# Swapping side chains on a minibinder for a WYL domain-containing protein

The target is a WYL domain-containing protein from Clostridiaceae.

Target sequence: MYPQDYRRPCEVISYYKEGKVYPLKFRFYSVENAAYYVYEVEKIYYVLEEHSNGLTEKTFFVRGKRKRLKERHALYLDPRHKSWWILT

Starting binder sequence: QPPPRNRSIPVPLDPPRVEVNGFGVVSEVEIRADTEEELERRFRRVLDAAVRAWDRNEWRLDVELAQ

Folding the sequences together gives this model.
Amino acid sequence: MYPQDYRRPCEVISYYKEGKVYPLKFRFYSVENAAYYVYEVEKIYYVLEEHSNGLTEKTFFVRGKRKRLKERHALYLDPRHKSWWILT
Amino acid sequence: QPPPRNRSIPVPLDPPRVEVNGFGVVSEVEIRADTEEELERRFRRVLDAAVRAWDRNEWRLDVELAQ
């Protein structure tokens, strides 16, 4: 589990099939710009799974596209609240 | 009603679905299709509906648009 100062709330559109999760698009809100930064997931490089106390934490290392920019991001899926986070 | 037989008819545990997770509000639409072509077509429609909901800052999928 990542401490709060290492993660930010994130909204995700995902596809679930055959026990697998595929984040497709994600966004988070920038207070500085008063706007959402919206990304399409172009590639999932790696999925880190950690199993603990009957729960599975997943971190998706992805390449996201925002406008013309391609950026690497880590998307954390917290199983306790079914919530997504961008790791910083 | 008769009890289901636990061995003869498998029950799908994880049907394909699109999920919109608005951090604390989760909405999802199961995709039912008989062919891969139909699955892709329905998936694209549901995905488009999810994106339109995001554009309006809504976190619930519009079931009518997703069907």

Every structure and outcome here reflects a computer prediction of the interface rather than a lab measurement.

## Round 1: V18→I + W59→Y

Is the V18→I + W59→Y variant predicted to outperform the starting binder?

Result: Yes, it is predicted to bind better.

Tyrosine at loop position 59 packs against and hydrogen-bonds to target E11, as tryptophan does. Strand position 18 still only grazes target I13, S14 and Y15. These contacts don't explain the gain. The variant becomes the parent sequence, the best design so far and the base for new swaps.

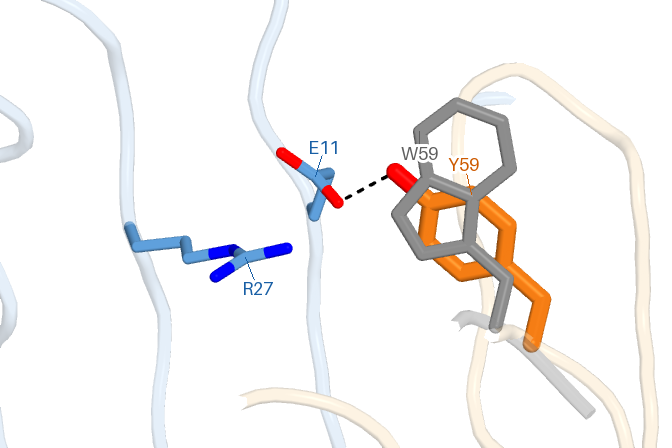
W59→Y beside target E11 and R27, with the old side chain gray, the new one orange and target residues blue. Throughout, dashed lines are the polar contacts of just the one model drawn; only those that persist from model to model count as bonds in the text.

## Round 2: P15→I + V51→I

What affinity change is expected from P15→I + V51→I?

Result: A predicted increase.

Loop position 15 still brushes target Y16, and helix position 51 still rests against target K25. The larger isoleucine may cover more of that lysine's hydrocarbon stem, but neither swap can be credited alone. Both carry forward.

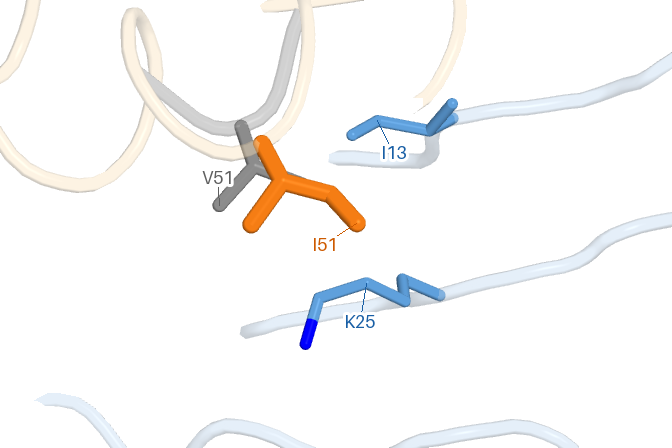
V51→I with target I13 and K25.

## Round 3: I18→T + E36→M + L47→F

Imagine the parent sequence with I18→T + E36→M + L47→F. How would its affinity compare?

Result: Far lower predicted affinity.

No reliable binding arrangement emerges. Binder L47 normally sits against target L24, where phenylalanine may be too bulky, while threonine makes strand position 18 more polar. Binder E36 has no consistent target contact to lose. The parent sequence stays.

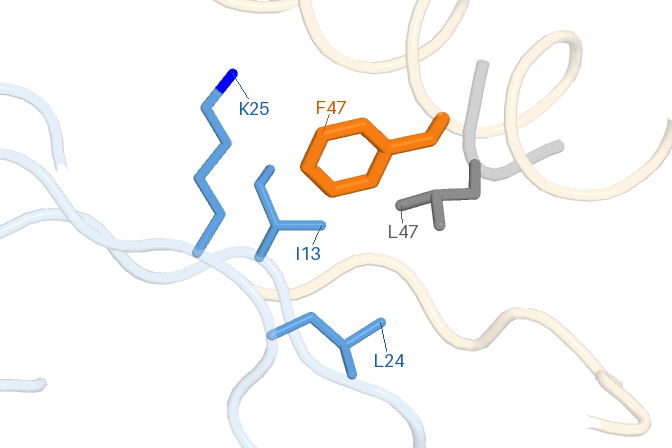
L47→F with target I13, L24 and K25.

## Round 4: R17→V + G22→Y + F23→M

Does R17→V + G22→Y + F23→M beat the parent sequence?

Result: No, it is predicted to bind far worse.

In the parent sequence, R17 pairs backbones with target Y16, G22 skims target E11, and F23 nestles against target P9, S83 and W85. The variant cannot be placed with confidence. Losing a flexible glycine and an aromatic ring may upset that loop.

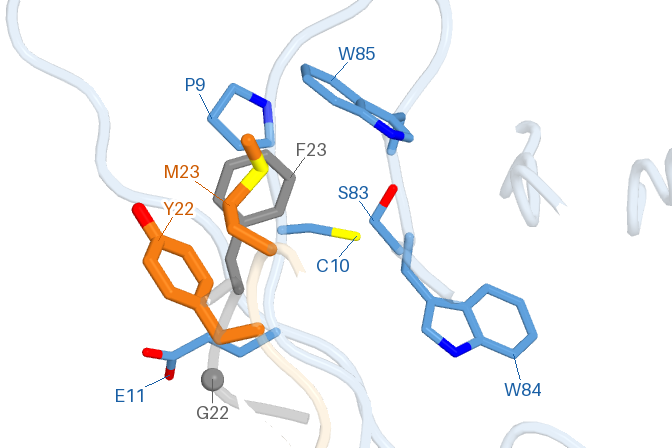
G22→Y + F23→M near target P9, E11, S83 and W85.

## Round 5: I18→L + N57→D

What is the expected effect of I18→L + N57→D on affinity?

Result: A predicted decrease.

Binder L18 now packs against target I13, and D57 turns a hydrogen bond with target R27 into a salt bridge. However, binder L47 loses target L24. Leucine's different branching may disturb nearby packing, and a salt bridge does not always repay the cost of shedding water. Neither swap is kept.

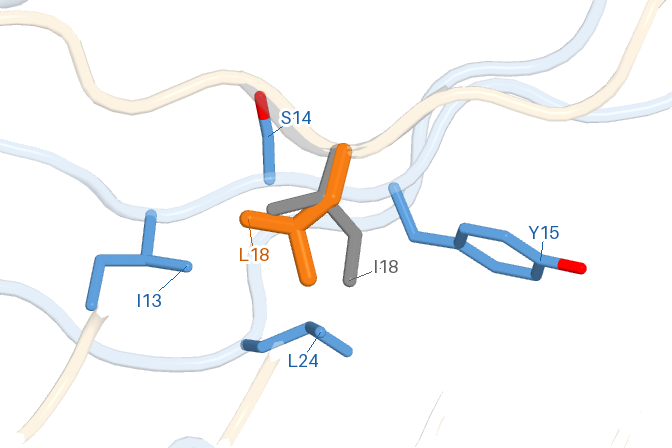
I18→L with target I13, S14, Y15 and L24.

## Round 6: E19→G + F23→S + E28→D

How would a version carrying E19→G + F23→S + E28→D compare with the parent sequence?

Result: Much lower predicted affinity.

Beforehand, binder E19 pairs backbones with target S14, binder F23 covers target P9, S83 and W85, and binder E28 forms a salt bridge with target K82. Afterward, no dependable complex appears. Glycine could loosen the strand, serine offers little hydrophobic surface, and aspartate has less reach.

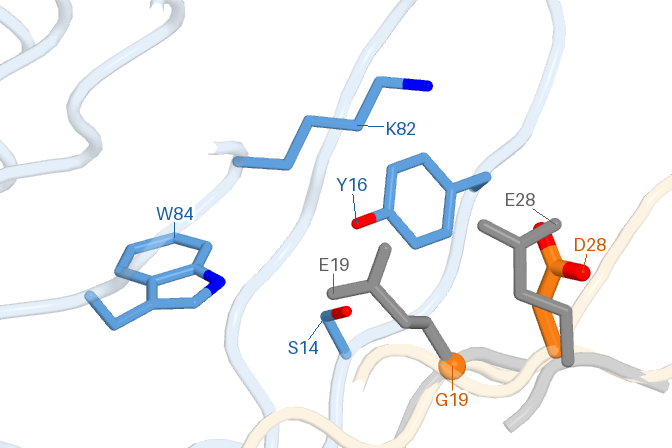
E19→G + E28→D with target S14, Y16, K82 and W84.

## Round 7: V20→L + W54→F

Does V20→L + W54→F outperform the parent sequence?

Result: No, their predicted binding is about the same.

Binder L20 firms up a faint contact with target I13. On the helix, F54 keeps tryptophan's contacts with target E11, V12, I13 and R27 but gives up K25 and F26. The changes may offset each other, and the parent sequence stands.

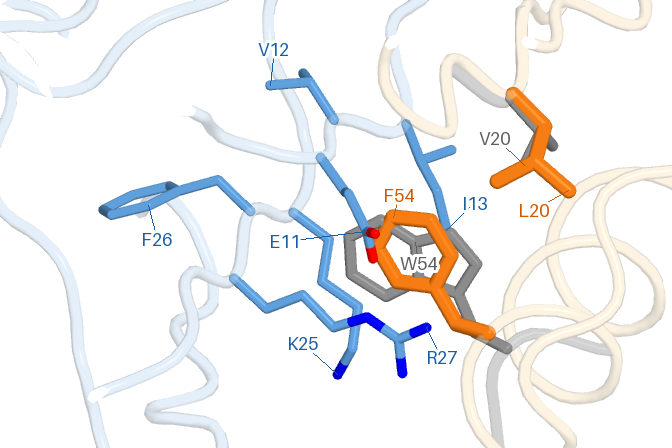
V20→L + W54→F with target E11, I13, K25, F26 and R27.

## Round 8: D14→E + W54→F + N57→Y

What affinity change should we expect from D14→E + W54→F + N57→Y?

Result: A predicted increase.

Loop position 57 trades a hydrogen bond to target R27 for packing against R27 and Y36. That plausibly helps, since aromatic rings suit both arginine's flat tip and other rings. Here binder F54 retains all of tryptophan's contacts. Binder E14 keeps the hydrogen bond to target G19's backbone but leaves target E18.

Elsewhere, binder D55 gains a salt bridge to target K25 as binder I51 loses that lysine, and binder E19 loses its hydrogen bond to target Y16. No swap is isolated, and all three join the parent sequence.

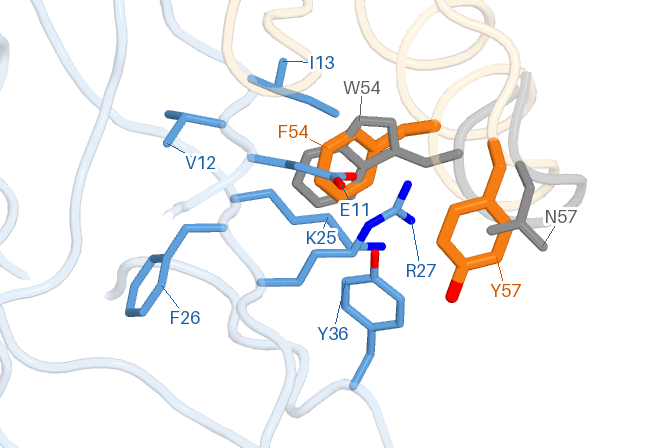
W54→F + N57→Y with target I13, K25, R27 and Y36.

## Round 9: P16→G + Y59→W

Suppose the new parent sequence takes on P16→G + Y59→W. How would its affinity compare?

Result: Far lower, as modelled.

Glycine gives up proline's packing against target Y15 and K17, probably loosening the loop. Binder W59 still touches target E11 but lacks tyrosine's hydrogen bonds to E11 and R27. Binder F23 also slips off target S83 and W85, and binder E14 loses target G19 while approaching the like-charged target E18.

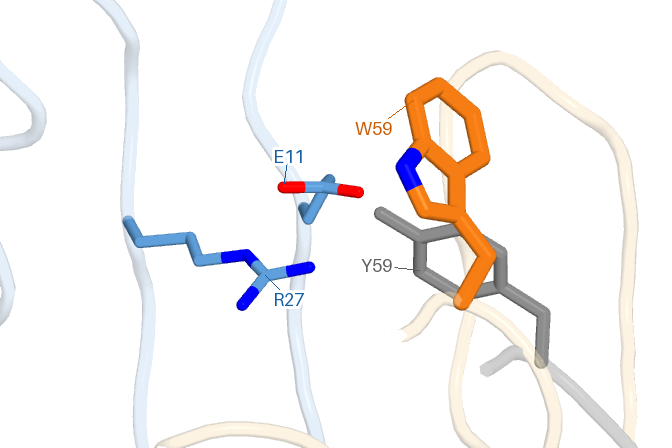
Y59→W with target E11 and R27.

## Round 10: E19→L + F23→Y

Does E19→L + F23→Y bind better than the parent sequence?

Result: No, it is predicted to underperform badly.

Binder L19 preserves the backbone pairing with target S14 and the packing against Y16. Binder Y23, however, leaves target P9, S83 and W85 for E11. Its added hydroxyl may fit poorly in that largely nonpolar patch, though the leucine could contribute too.

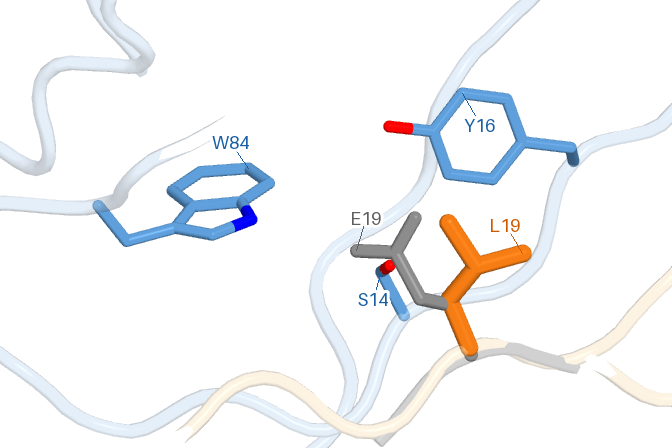
E19→L with target S14, Y16 and W84.

## Round 11: E14→D + N21→H + Y59→W

What is the expected affinity change for E14→D + N21→H + Y59→W?

Result: A large predicted decrease.

Binder H21 keeps asparagine's contacts with target V12, K82 and W84, and binder D14 adds contact with target E18. But binder W59 only packs against target E11 and R27, without hydrogen bonds, and binder F23 abandons its patch for target E11. Those losses seem the likelier cause.

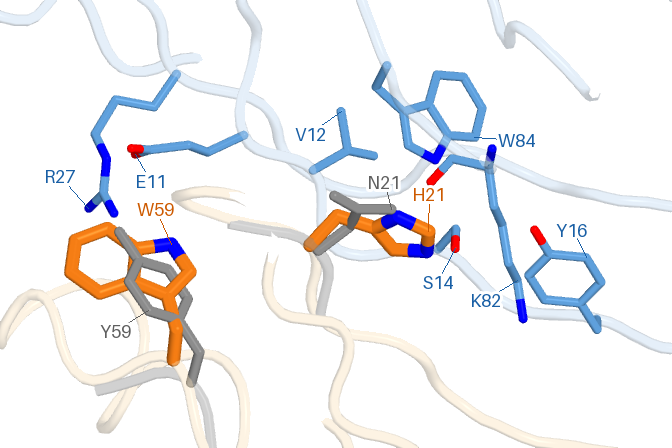
N21→H + Y59→W with target E11, V12, R27, K82 and W84.

## Round 12: Y57→N + Y59→W

Picture the parent sequence with just Y57→N + Y59→W. How would it compare?

Result: Much lower predicted affinity.

Both swaps restore starting residues. Binder N57 hydrogen-bonds to target R27 but gives up the packing against R27 and Y36, while binder W59 loses the hydrogen bonds to target E11 and R27. This suggests the tyrosine pair matters, without separating their contributions.

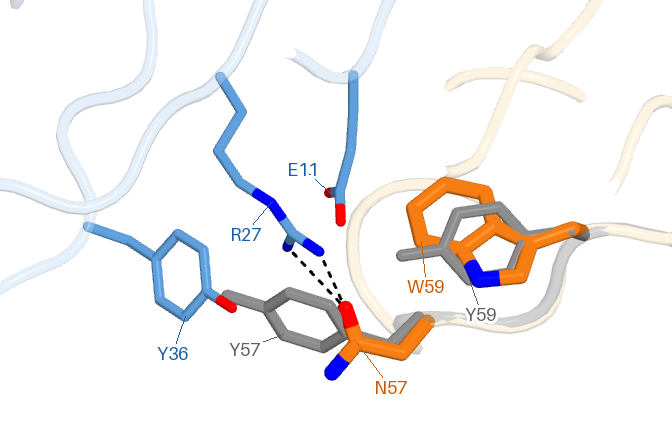
Y57→N + Y59→W with target E11, R27 and Y36.

## Round 13: I31→Y + F43→P

Does I31→Y + F43→P improve on the parent sequence?

Result: No, predicted binding is far worse.

Binder F43 normally leans on target Y15, which binder I31 only grazes. The variant has no trustworthy placement. Proline removes the aromatic ring and cannot donate a helical backbone hydrogen bond, so the fold itself may suffer.

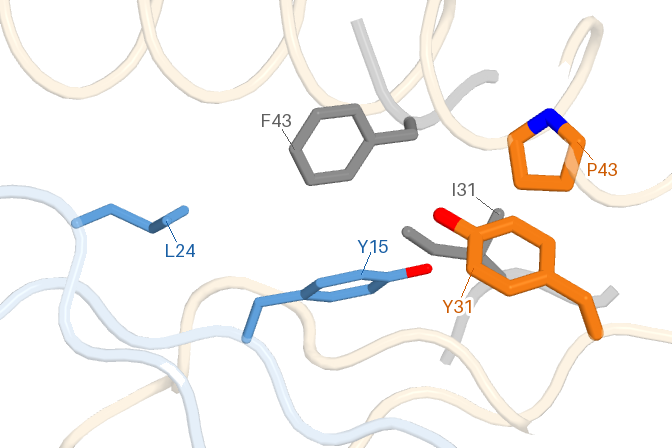
I31→Y + F43→P, overlaid on the parent sequence's pose, with target Y15 and L24.

## Round 14: G22→L + F54→L

What should G22→L + F54→L do to affinity?

Result: A large computed decrease.

Binder L22 gains packing against target E11, while binder L54 loses target E11, V12 and F26. Binder Y59 also loses its hold on target E11 and R27. Leucine may underfill the ring's space at 54, or crowd the target's glutamate from 22.

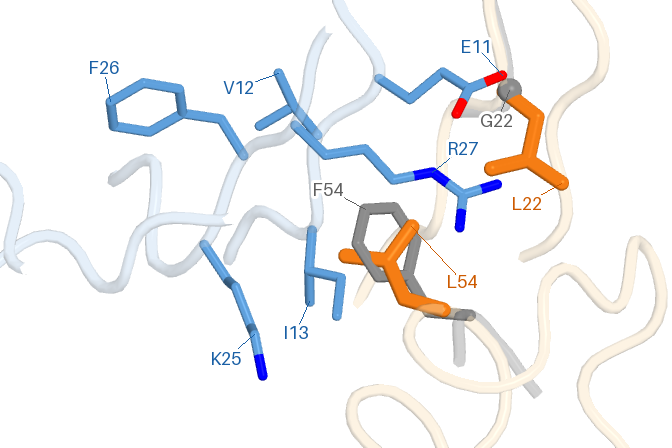
G22→L + F54→L with target E11, V12, I13, F26 and R27.

## Round 15: N21→T + F54→W + Y59→W

How would a binder differing only by N21→T + F54→W + Y59→W compare?

Result: Far lower predicted affinity than the parent sequence.

Binder W54 matches phenylalanine's contacts, so the trouble may lie elsewhere. Binder T21 drops the hydrogen bond to target K82, binder W59 drops those to target E11 and R27, and binder F23 loses target S83 and W85. A salt bridge appears between binder E36 and target K17, while binder D55 loses its own.

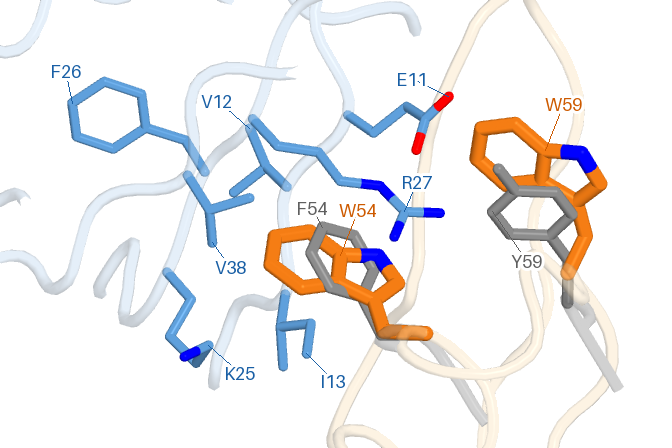
F54→W + Y59→W with target E11, I13, K25 and R27.

## Round 16: P16→E + E19→Y

Does P16→E + E19→Y outperform the parent sequence?

Result: No, it falls far behind in predicted binding.

Binder E16 gains a salt bridge to target K17 but loses Y15, while binder Y19 keeps its position's contacts. Binder R17 stops packing against target Y16, and binder F23 loses target P9 and S83. Proline's rigidity may help align this whole stretch.

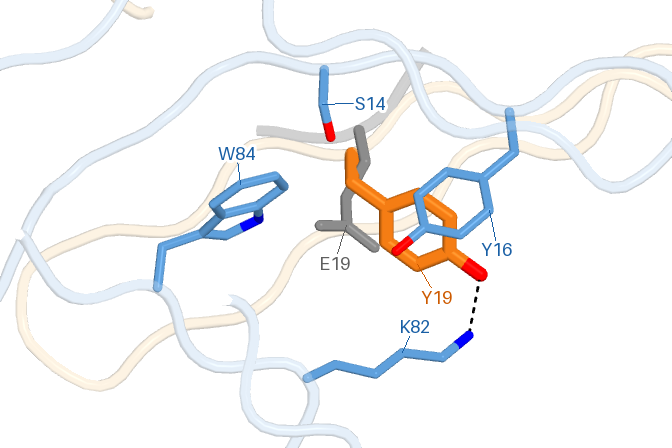
E19→Y with target S14, Y16, K82 and W84.

## Round 17: R17→V + F23→Y + F54→Q

What affinity change is expected from R17→V + F23→Y + F54→Q?

Result: A steep predicted drop.

No convincing complex forms, so the new contacts are unknown. The swaps alter the binder side chains lying against target Y16, the W85 patch and the surface around I13. Flexible, polar glutamine is probably a poor substitute for a broadly packed ring.

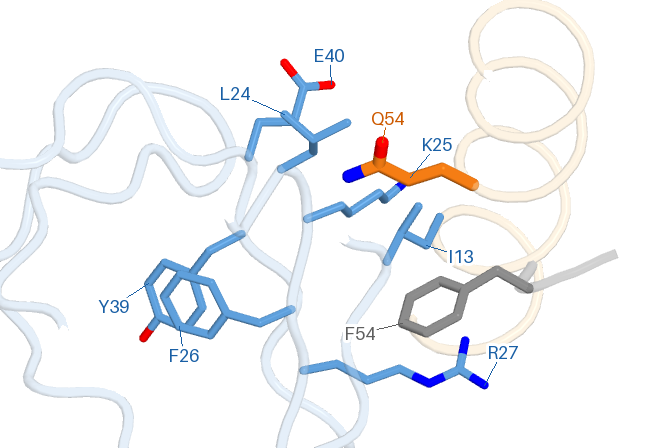
F54→Q, overlaid on the parent sequence's pose, with target I13, K25, F26 and R27.

## Round 18: F54→D + Y59→L

Imagine the parent sequence with F54→D + Y59→L. How would its affinity compare?

Result: Far lower, according to the prediction.

Again the binder's placement is uncertain. Aspartate puts a charge where a ring covers target V12, I13 and F26, and leucine's side chain cannot hydrogen-bond to target E11 or R27. Either could be costly, and neither is kept.

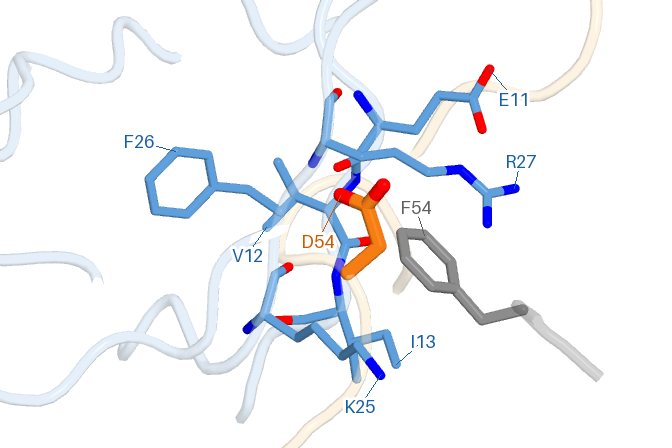
F54→D, overlaid on the parent sequence's pose, with target E11, V12, I13, F26 and R27.

## The best design

The round 8 design comes out on top, with far better predicted binding than the start. It carries D14→E + P15→I + V18→I + V51→I + W54→F + N57→Y + W59→Y.

Final sequence: QPPPRNRSIPVPLEIPRIEVNGFGVVSEVEIRADTEEELERRFRRVLDAAIRAFDRYEYRLDVELAQ

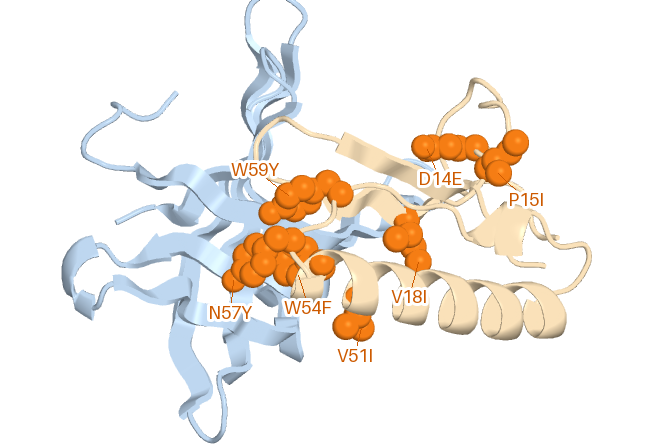
The final complex, with the target pale blue, the binder pale orange and side chains that differ from the start as orange spheres.

## What this target wants

The predictions favor a binder strand whose positions 17, 19 and 21 pair backbones with target Y16, S14 and V12. Rigid P16 leads into that strand, and binder N21 adds a hydrogen bond to target K82. Just beyond, they favor phenylalanine at 23 against target P9, S83 and W85, a contact that erodes in many poorer variants.

On the helix, hydrophobic F43, L47 and A50 meet target Y15, L24 and I13. Position 54 appears to need an aromatic ring, with phenylalanine and tryptophan both able to span the surface around target I13 and R27, and acidic D55 beside it complements target K25. In the following loop, the predictions favor tyrosines: Y57 to pack against target R27 and Y36, and Y59 to hydrogen-bond with target E11 and R27.

Because the swaps come in groups, the warnings are inferences. The predictions argue against replacing binder P16 or F23, putting glycine in the strand or proline in the helix, removing the ring at 54, and restoring tryptophan at 59. They also discourage adding a salt bridge when the strand or helix loses hydrophobic packing and gains little in return.